Engineer: The target is thioredoxin from Micromonosporaceae: MTLLAYFSAPWCAPCRKFGPLLTAEAQARGLSVQRFDVDRDARTSAQNGITSVPTVLVWRDGQVVDRFGQLPPAALRERLEAACGR

The starting binder is a nanobody: QVQLQESGGGLVQAGGSLRLSCAASGHTSDIVIMGWFRQAPGKEREFVGAIIPIDGKTSYADSVKDRFTISRDNAKNTVYLEMNNLKPEDTAVYYCAALDILNLLRRGRDAFGYWGQGTQVTVSS

Co-folded model of the target and the binder:
Amino acid sequence: MTLLAYFSAPWCAPCRKFGPLLTAEAQARGLSVQRFDVDRDARTSAQNGITSVPTVLVWRDGQVVDRFGQLPPAALRERLEAACGR
Amino acid sequence: QVQLQESGGGLVQAGGSLRLSCAASGHTSDIVIMGWFRQAPGKEREFVGAIIPIDGKTSYADSVKDRFTISRDNAKNTVYLEMNNLKPEDTAVYYCAALDILNLLRRGRDAFGYWGQGTQVTVSS
């Protein structure tokens, strides 16, 4: 069971392009994505060490196994393939 | 804070069916996974299954695969455990649990920060 926790904000211009890309690539692989607004979820963001946006935490089978920011499509696909356990 | 309330437990004959409910209230927007656990008398609490509420994806313990189904109703902040073909070894107190995003770095069962009071399921032969 894999969940992508996606941290963003309305003021984050890079998030405008990265969010839809992340969602599409995750959906293609059957990965769940839950979005968090760092301004609305400040305690959650702080407890997870989120200091910039966009940021993605990859949670798999009870633990965080990866963390990354904005990536170009090819690099994102590689990270998401690894999130599937490959 | 999140509060969880199970309901639907009871006595059922072997081969029968029962549906449990878990209603969540409070700060439910932080919940990322809802889980079901059970504890039989004299045994440790064990994982039964889990659901990701945002997309309905599920995972099950091998012992209950193909017999138990987890579903959700996000409008009611409620998850269900539908138990079919019940066996006497399914007799236990069933617990609903929630994993919120604040506890992502914790491992396994310890990541579940919120628990209901439990509901008794008894399967007679």

Where does it sit?

Analyst: All structures and binding effects here are computed predictions, not measurements, and numbering is sequential along each chain rather than by an antibody scheme. The binder's CDR2 lies over target M1 and the strand around S32 and Q34. CDR1 meets target L3, F36 and W59, while CDR3 spans from target W59 and V64 to the helix carrying R43, T44 and N48.

Engineer: What does L99R+L102F do in CDR3?

Analyst: Predicted binding is much weaker. Binder L99 grazes target W59 and L102 rests on target R43 and T44, but the edited design has no reliable placement. A charge beside the tryptophan or a rigid ring against the helix could be responsible. The starting design remains the incumbent, the best so far.

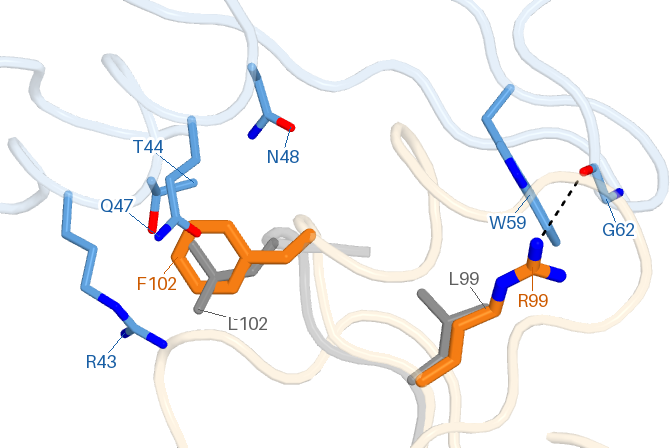
L99R+L102F is shown near target R43, T44 and W59, with old side chains gray, new ones orange and target residues blue. Throughout, dashed lines are the polar contacts of just the one model drawn; only those that persist from model to model count as bonds in the text.

Engineer: And D30N+I31L in CDR1?

Analyst: Computed binding is about the same, so neither edit is kept. Binder N30 removes a negative charge near target D41 and hydrogen-bonds to target T44, while position 31 still only brushes target Q34. That favorable-looking chemistry brings no net gain.

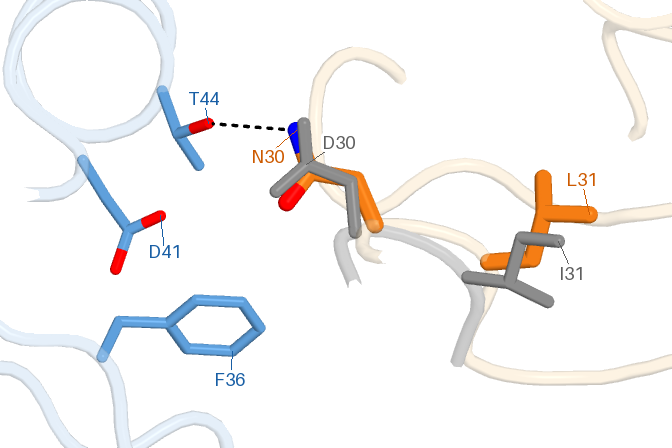
D30N+I31L is shown with target F36, D41 and T44.

Engineer: What about D55T+L104V, in CDR2 and CDR3?

Analyst: The modelled interaction gets much weaker, and the incumbent stays. Binder D55 hydrogen-bonds to target S32, and L104 lies against target W59. Threonine and valine may reach those partners less well, though the new pose is too uncertain to tell.

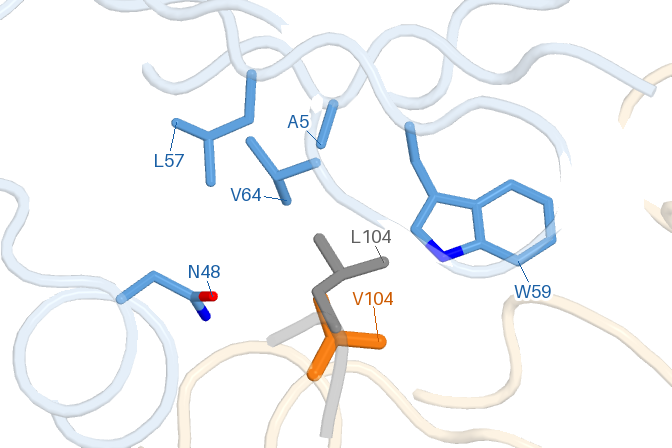
L104V is laid onto the earlier design's pose beside target L57, W59 and V64.

Engineer: How does I51E+L105G fare, in the same loops?

Analyst: Computed binding goes down, so both are dropped. Binder I51 hardly meets target M1, whereas L105 leans on target V64. With no dependable pose afterward, the cost could come from the added charge, the deleted side chain or both.

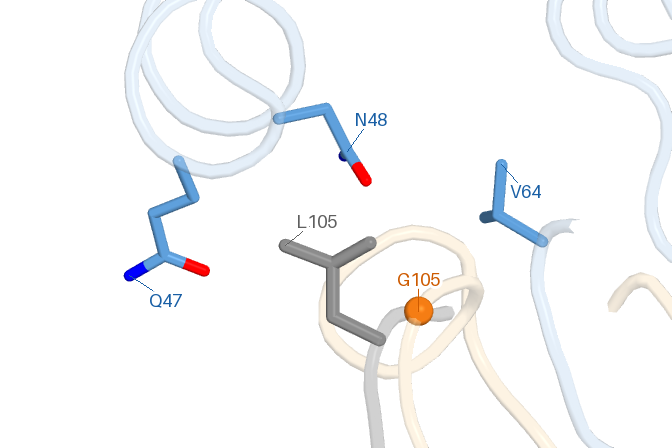
L105G appears beside target Q47, N48 and V64.

Engineer: What happens with D30N+L102Y?

Analyst: Predicted binding is stronger, and this becomes the incumbent. Where leucine meets target R43 and T44, binder Y102 lies along T44, S45 and N48 and hydrogen-bonds to S45. Binder N30 removes the like charge near target D41. A ring with a hydroxyl plausibly suits this polar helix, but neither edit is tested alone.

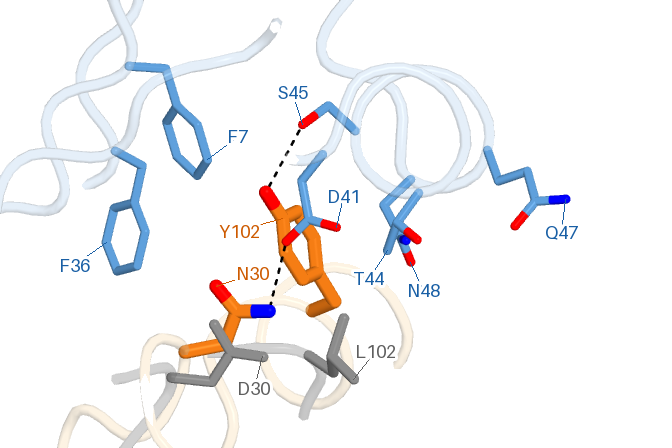
D30N+L102Y is shown with target D41, T44, S45 and N48.

Engineer: And Y102A+L105G, both in CDR3?

Analyst: The modelled interaction holds roughly level, and the incumbent stays. Binder A102 trades the tyrosine's contacts for target Q47, and G105 gives up packing against target F7, N48, I50 and L57. Binder I101 gains contact with target T44 and a backbone hydrogen bond to N48, which may compensate.

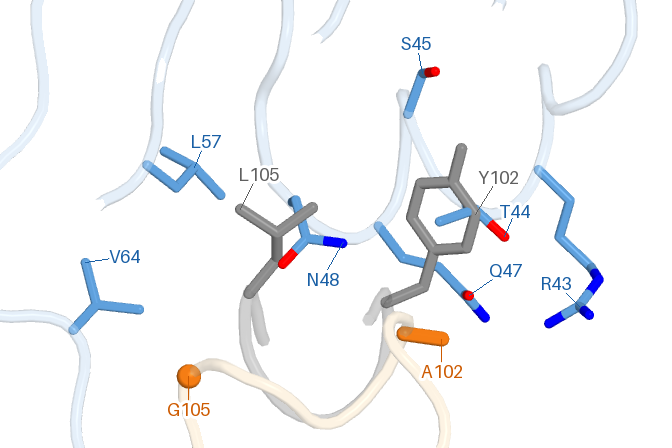
Y102A+L105G is drawn with target T44, S45, Q47, N48 and L57.

Engineer: What of S29T+D110S, in CDR1 and CDR3?

Analyst: Computed binding hardly moves, so neither carries forward. Binder position 29 still skims target Q34 and F36. S110 goes from the aspartate's glancing contact with target G62 to packing against W59 and G62, with a hydrogen bond between backbones at G62. Extra contacts evidently need not bring a gain.

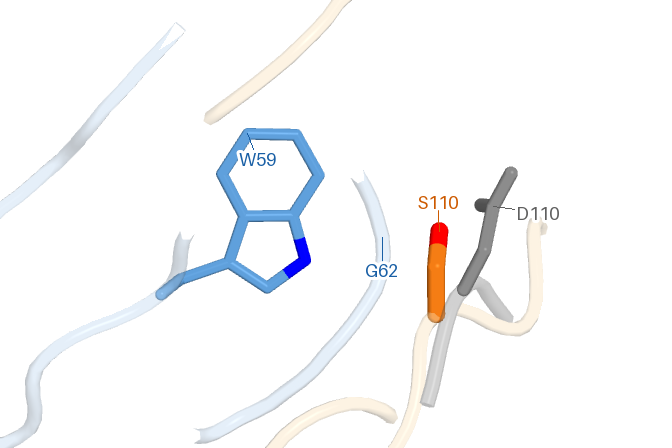
D110S appears with target W59 and G62.

Engineer: What does L104I+R107P do in CDR3?

Analyst: Computed binding goes up, and both edits are kept. Binder I104 covers target W59 and V64 as leucine does, and P107 grazes target G62 where arginine has no stable partner. Isoleucine may fit more closely, or proline may steady the loop.

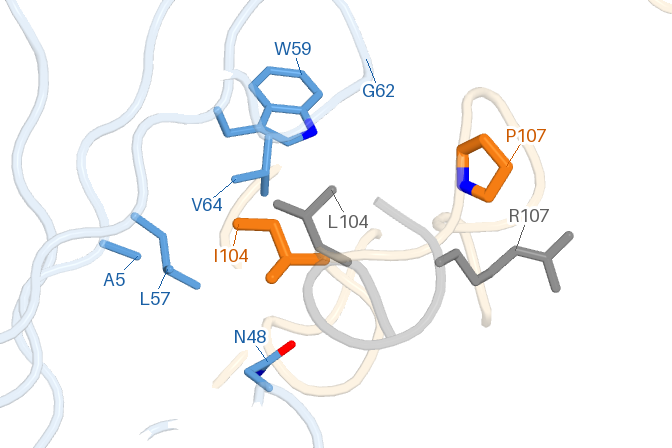
L104I+R107P is shown near target W59, G62 and V64.

Engineer: How about S59L+I101S, in CDR2 and CDR3?

Analyst: Predicted binding is far weaker, so the incumbent stands. Binder position 59 still contacts target M1. S101 keeps target F36 and the backbone bond to N48, and hydrogen-bonds to T44 instead of packing against it. Binder V32 also loses target F36. Less hydrophobic cover around that ring is a likely cost, although S59L may contribute.

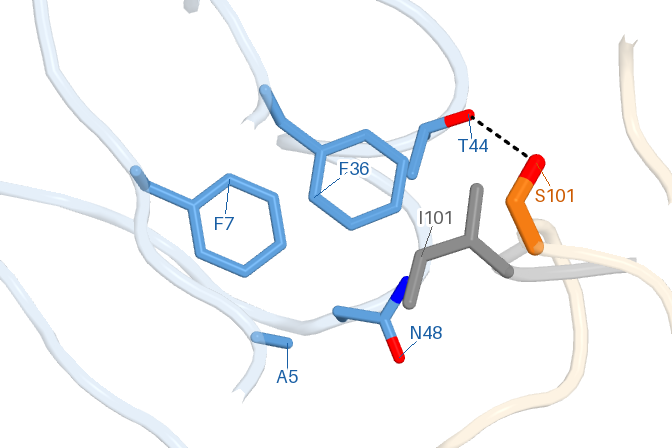
I101S is drawn among target F7, F36, T44 and N48.

Engineer: And I52Q+G108L, in the same loops?

Analyst: Computed binding drops sharply, and the pair is discarded. Binder I52 nestles among target M1, L3 and S32, and the G108 backbone hydrogen-bonds to that of target G62. No trustworthy pose remains. Glutamine may be too polar for that patch, or leucine may distort a turn that relies on glycine.

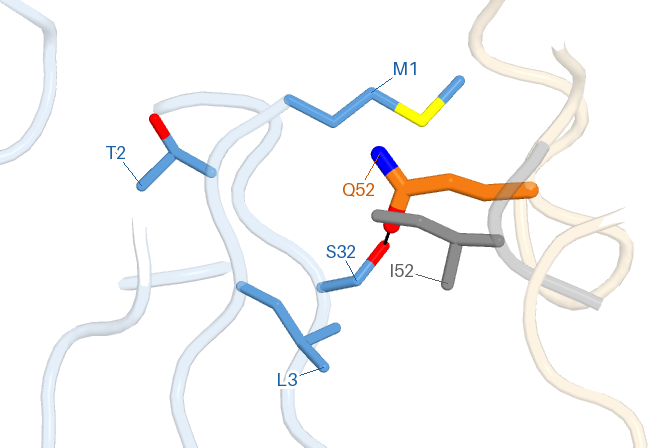
I52Q appears with target M1, T2, L3 and S32.

Engineer: What does the reversion N30D+Y102L give?

Analyst: A much weaker modelled interaction, so N30 and Y102 stay. Binder D30 forms a salt bridge with target R43 but again sits near the negative D41. L102 contacts target T44, losing the tyrosine's current packing against R43 and Q47 and its hydrogen bond to Q47. Binder I101 also loses its backbone bond to target N48.

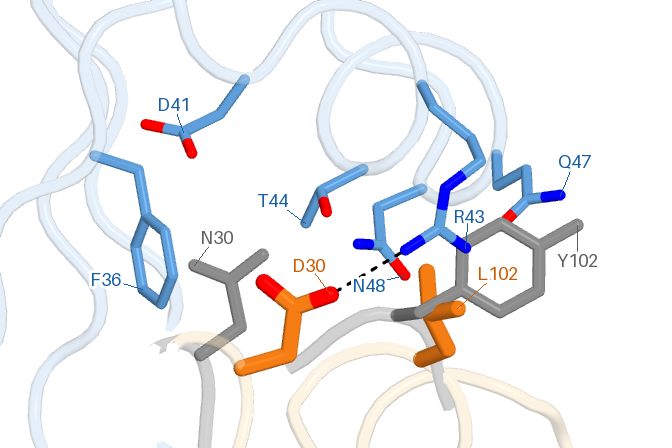
N30D+Y102L is shown with target D41, R43, T44 and Q47.

Engineer: What about K57I+I104L, in CDR2 and CDR3?

Analyst: Predicted binding is much weaker, and neither is kept. Binder I57 only skims target G30, where lysine rests against it. L104 touches target L3 and W59 instead of W59 and V64, and binder I101 loses its hold on target T44 and N48. This suggests that CDR3 shifts, though either edit could be the cause.

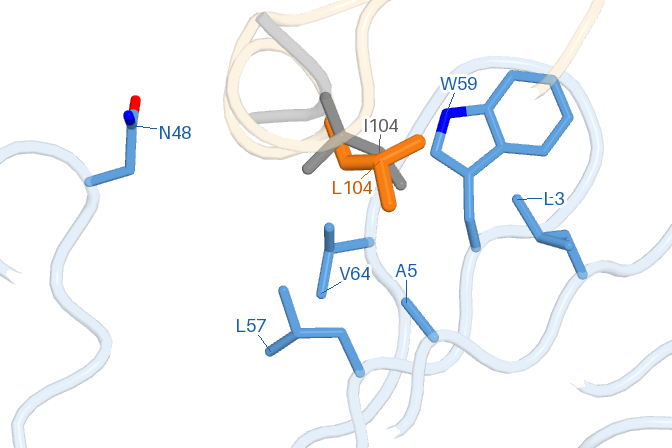
I104L is drawn with target L3, N48, W59 and V64.

Engineer: And I52T+I54Y, both in CDR2?

Analyst: The modelled interaction weakens greatly, leaving the incumbent in place. The binder's isoleucines cover target M1, L3, S32 and Q34, and their replacements yield no convincing pose. Threonine offers less hydrophobic surface, and tyrosine may crowd the strand.

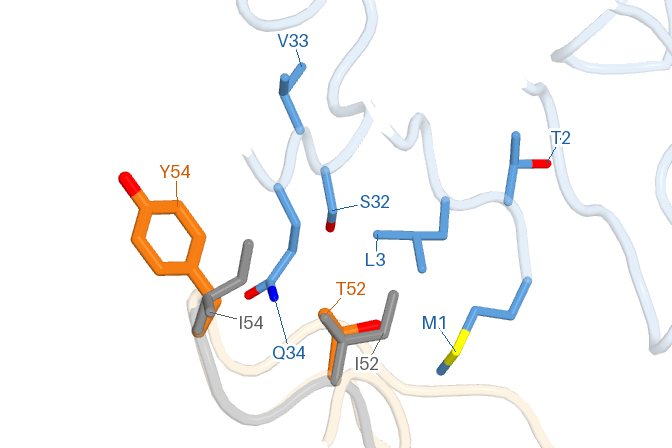
I52T+I54Y appears beside target M1, L3, S32 and Q34.

Engineer: What does S29D+R109L do, in CDR1 and CDR3?

Analyst: Predicted binding is stronger, making this the incumbent. Binder position 29 only brushes target Q34 before and after, and position 109 has no lasting contact either way. The contacts do not explain the gain.

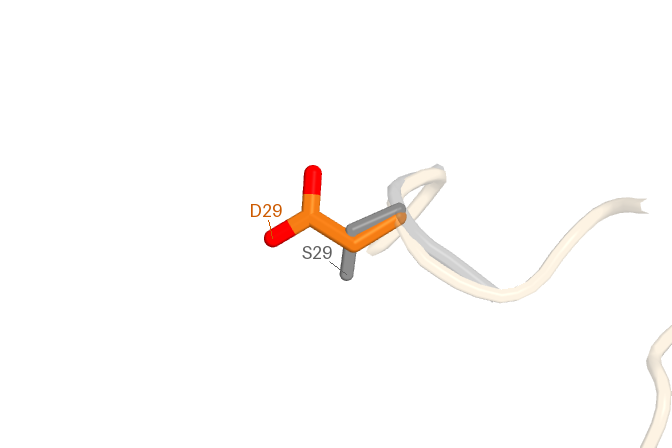
S29D is shown with no target residue close enough to be drawn.

Engineer: How does N103D+F112Y fare in CDR3?

Analyst: Computed binding goes up, and both carry forward. Binder position 103 still has no stable partner, while Y112 gains a faint touch on target W59. Like the previous pair, this makes the binder more negative, but the contacts offer no clear cause.

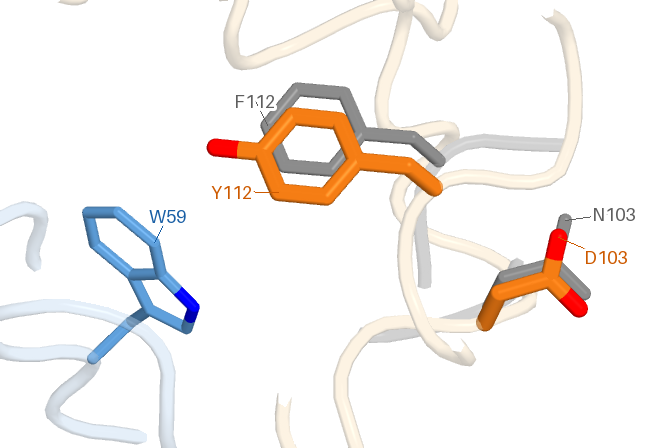
N103D+F112Y is drawn with target W59.

Engineer: And N30H+I104H?

Analyst: Computed binding falls steeply, so the incumbent stays. Binder N30 lightly touches target F36, D41 and T44, while I104 sits on target W59 and V64. The new design cannot be placed reliably; a polar ring at 104 may suit that hydrophobic patch poorly.

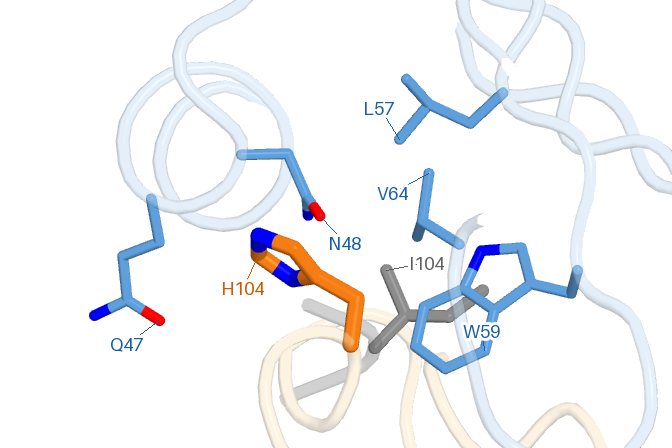
I104H appears with target L57, W59 and V64.

Engineer: What about A50S+I104V, in CDR2 and CDR3?

Analyst: The modelled interaction gets far weaker, and both are dropped. Binder S50 still grazes target M1, and V104 still meets target W59 and V64, so the contacts leave this unexplained. Valine may fill the space less well, but both designs containing it carry another edit.

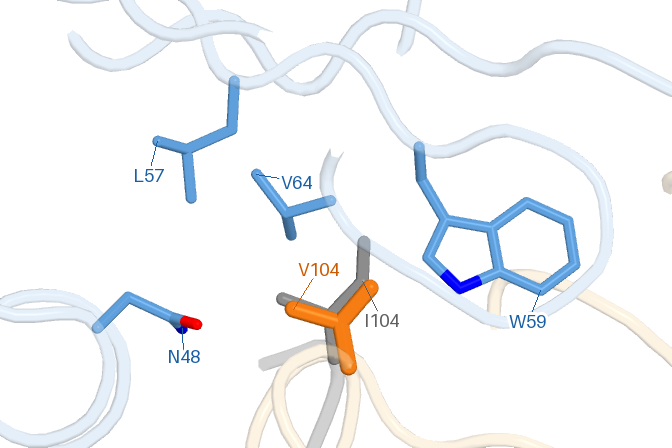
I104V is shown near target N48, L57, W59 and V64.

Engineer: What happens with T58M+L105S, in the same loops?

Analyst: The modelled interaction gets stronger, and this becomes the incumbent. Binder position 58 stays at the fringe of target M1. S105 exchanges leucine's packing against target N48 and V64 for side-chain and backbone hydrogen bonds to N48, and binder Y102 adds its own backbone bond there. Serine plausibly lets the loop settle around that amide, though T58M may share the credit.

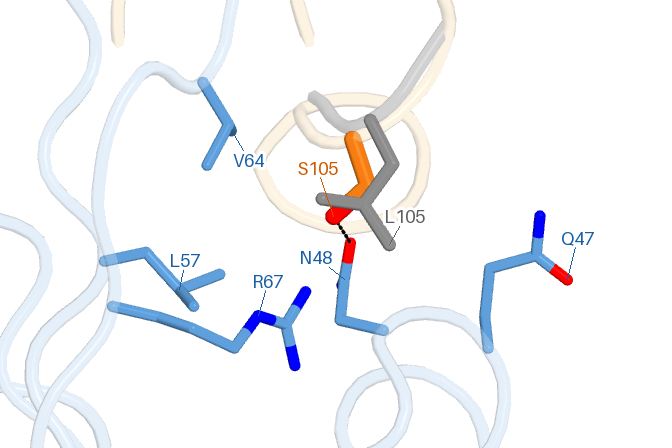
L105S is drawn with target Q47, N48, V64 and R67.

Engineer: And I33V+I52F, in CDR1 and CDR2?

Analyst: Predicted binding is far weaker, so neither is kept. Binder V33 keeps target W59 but loses M1, while F52 adds target T2 and W59 to the isoleucine's contacts. Binder Y102 and S105 lose their backbone bonds to target N48, suggesting that the larger ring shifts the binder against the helix.

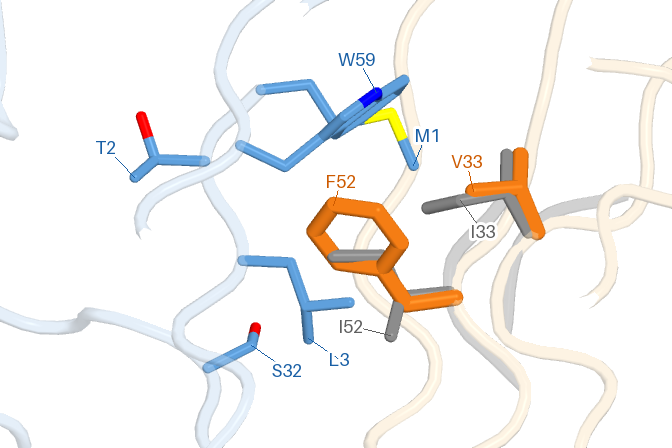
I33V+I52F appears with target M1, T2, L3, S32 and W59.

Engineer: Which design is best overall?

Analyst: The one carrying S29D+D30N+T58M+L102Y+N103D+L104I+L105S+R107P+R109L+F112Y. Its predicted binding is far stronger than the starting design's, and its interface is modelled with confidence. Its sequence is: QVQLQESGGGLVQAGGSLRLSCAASGHTDNIVIMGWFRQAPGKEREFVGAIIPIDGKMSYADSVKDRFTISRDNAKNTVYLEMNNLKPEDTAVYYCAALDIYDISRPGLDAYGYWGQGTQVTVSS

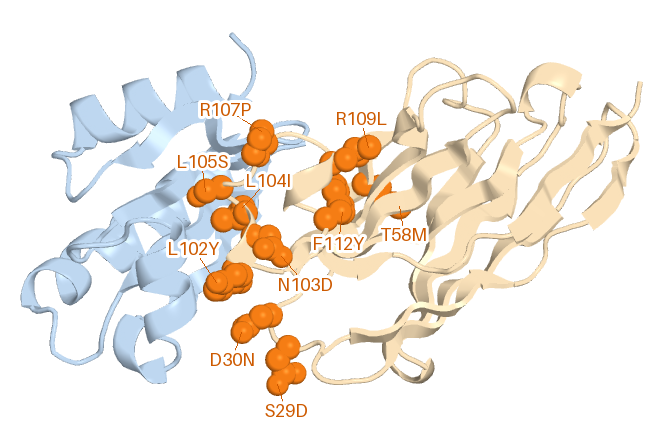
The whole final complex is shown with the target pale blue, the binder pale orange and side chains that differ from the start as orange spheres.

Engineer: What does this target want from a binder?

Analyst: The predictions favor medium-sized aliphatic side chains over the target's strands: binder V32 on target L3 and F36, I33 on M1 and W59, I52 on M1 and L3, I101 on F7 and F36, and L99 and I104 on W59. At the edge, the best design retains binder I54 on target Q34, D55 bonded to S32 and K57 against G30.

Along the target's helix they favor hydrogen bonding, with binder Y102 engaging target Q47, and the S105 hydroxyl and the backbone at 101, 102 and 105 engaging target N48. Neutral N30 together with Y102 is preferred over aspartate with leucine, although alanine at 102 is tolerated alongside glycine at 105.

The predictions disfavor designs that replace binder I52 or I104, put serine at 101 or arginine at 99, or loosen the bonds to target N48. Because the edits come in pairs, each single-position preference remains an inference.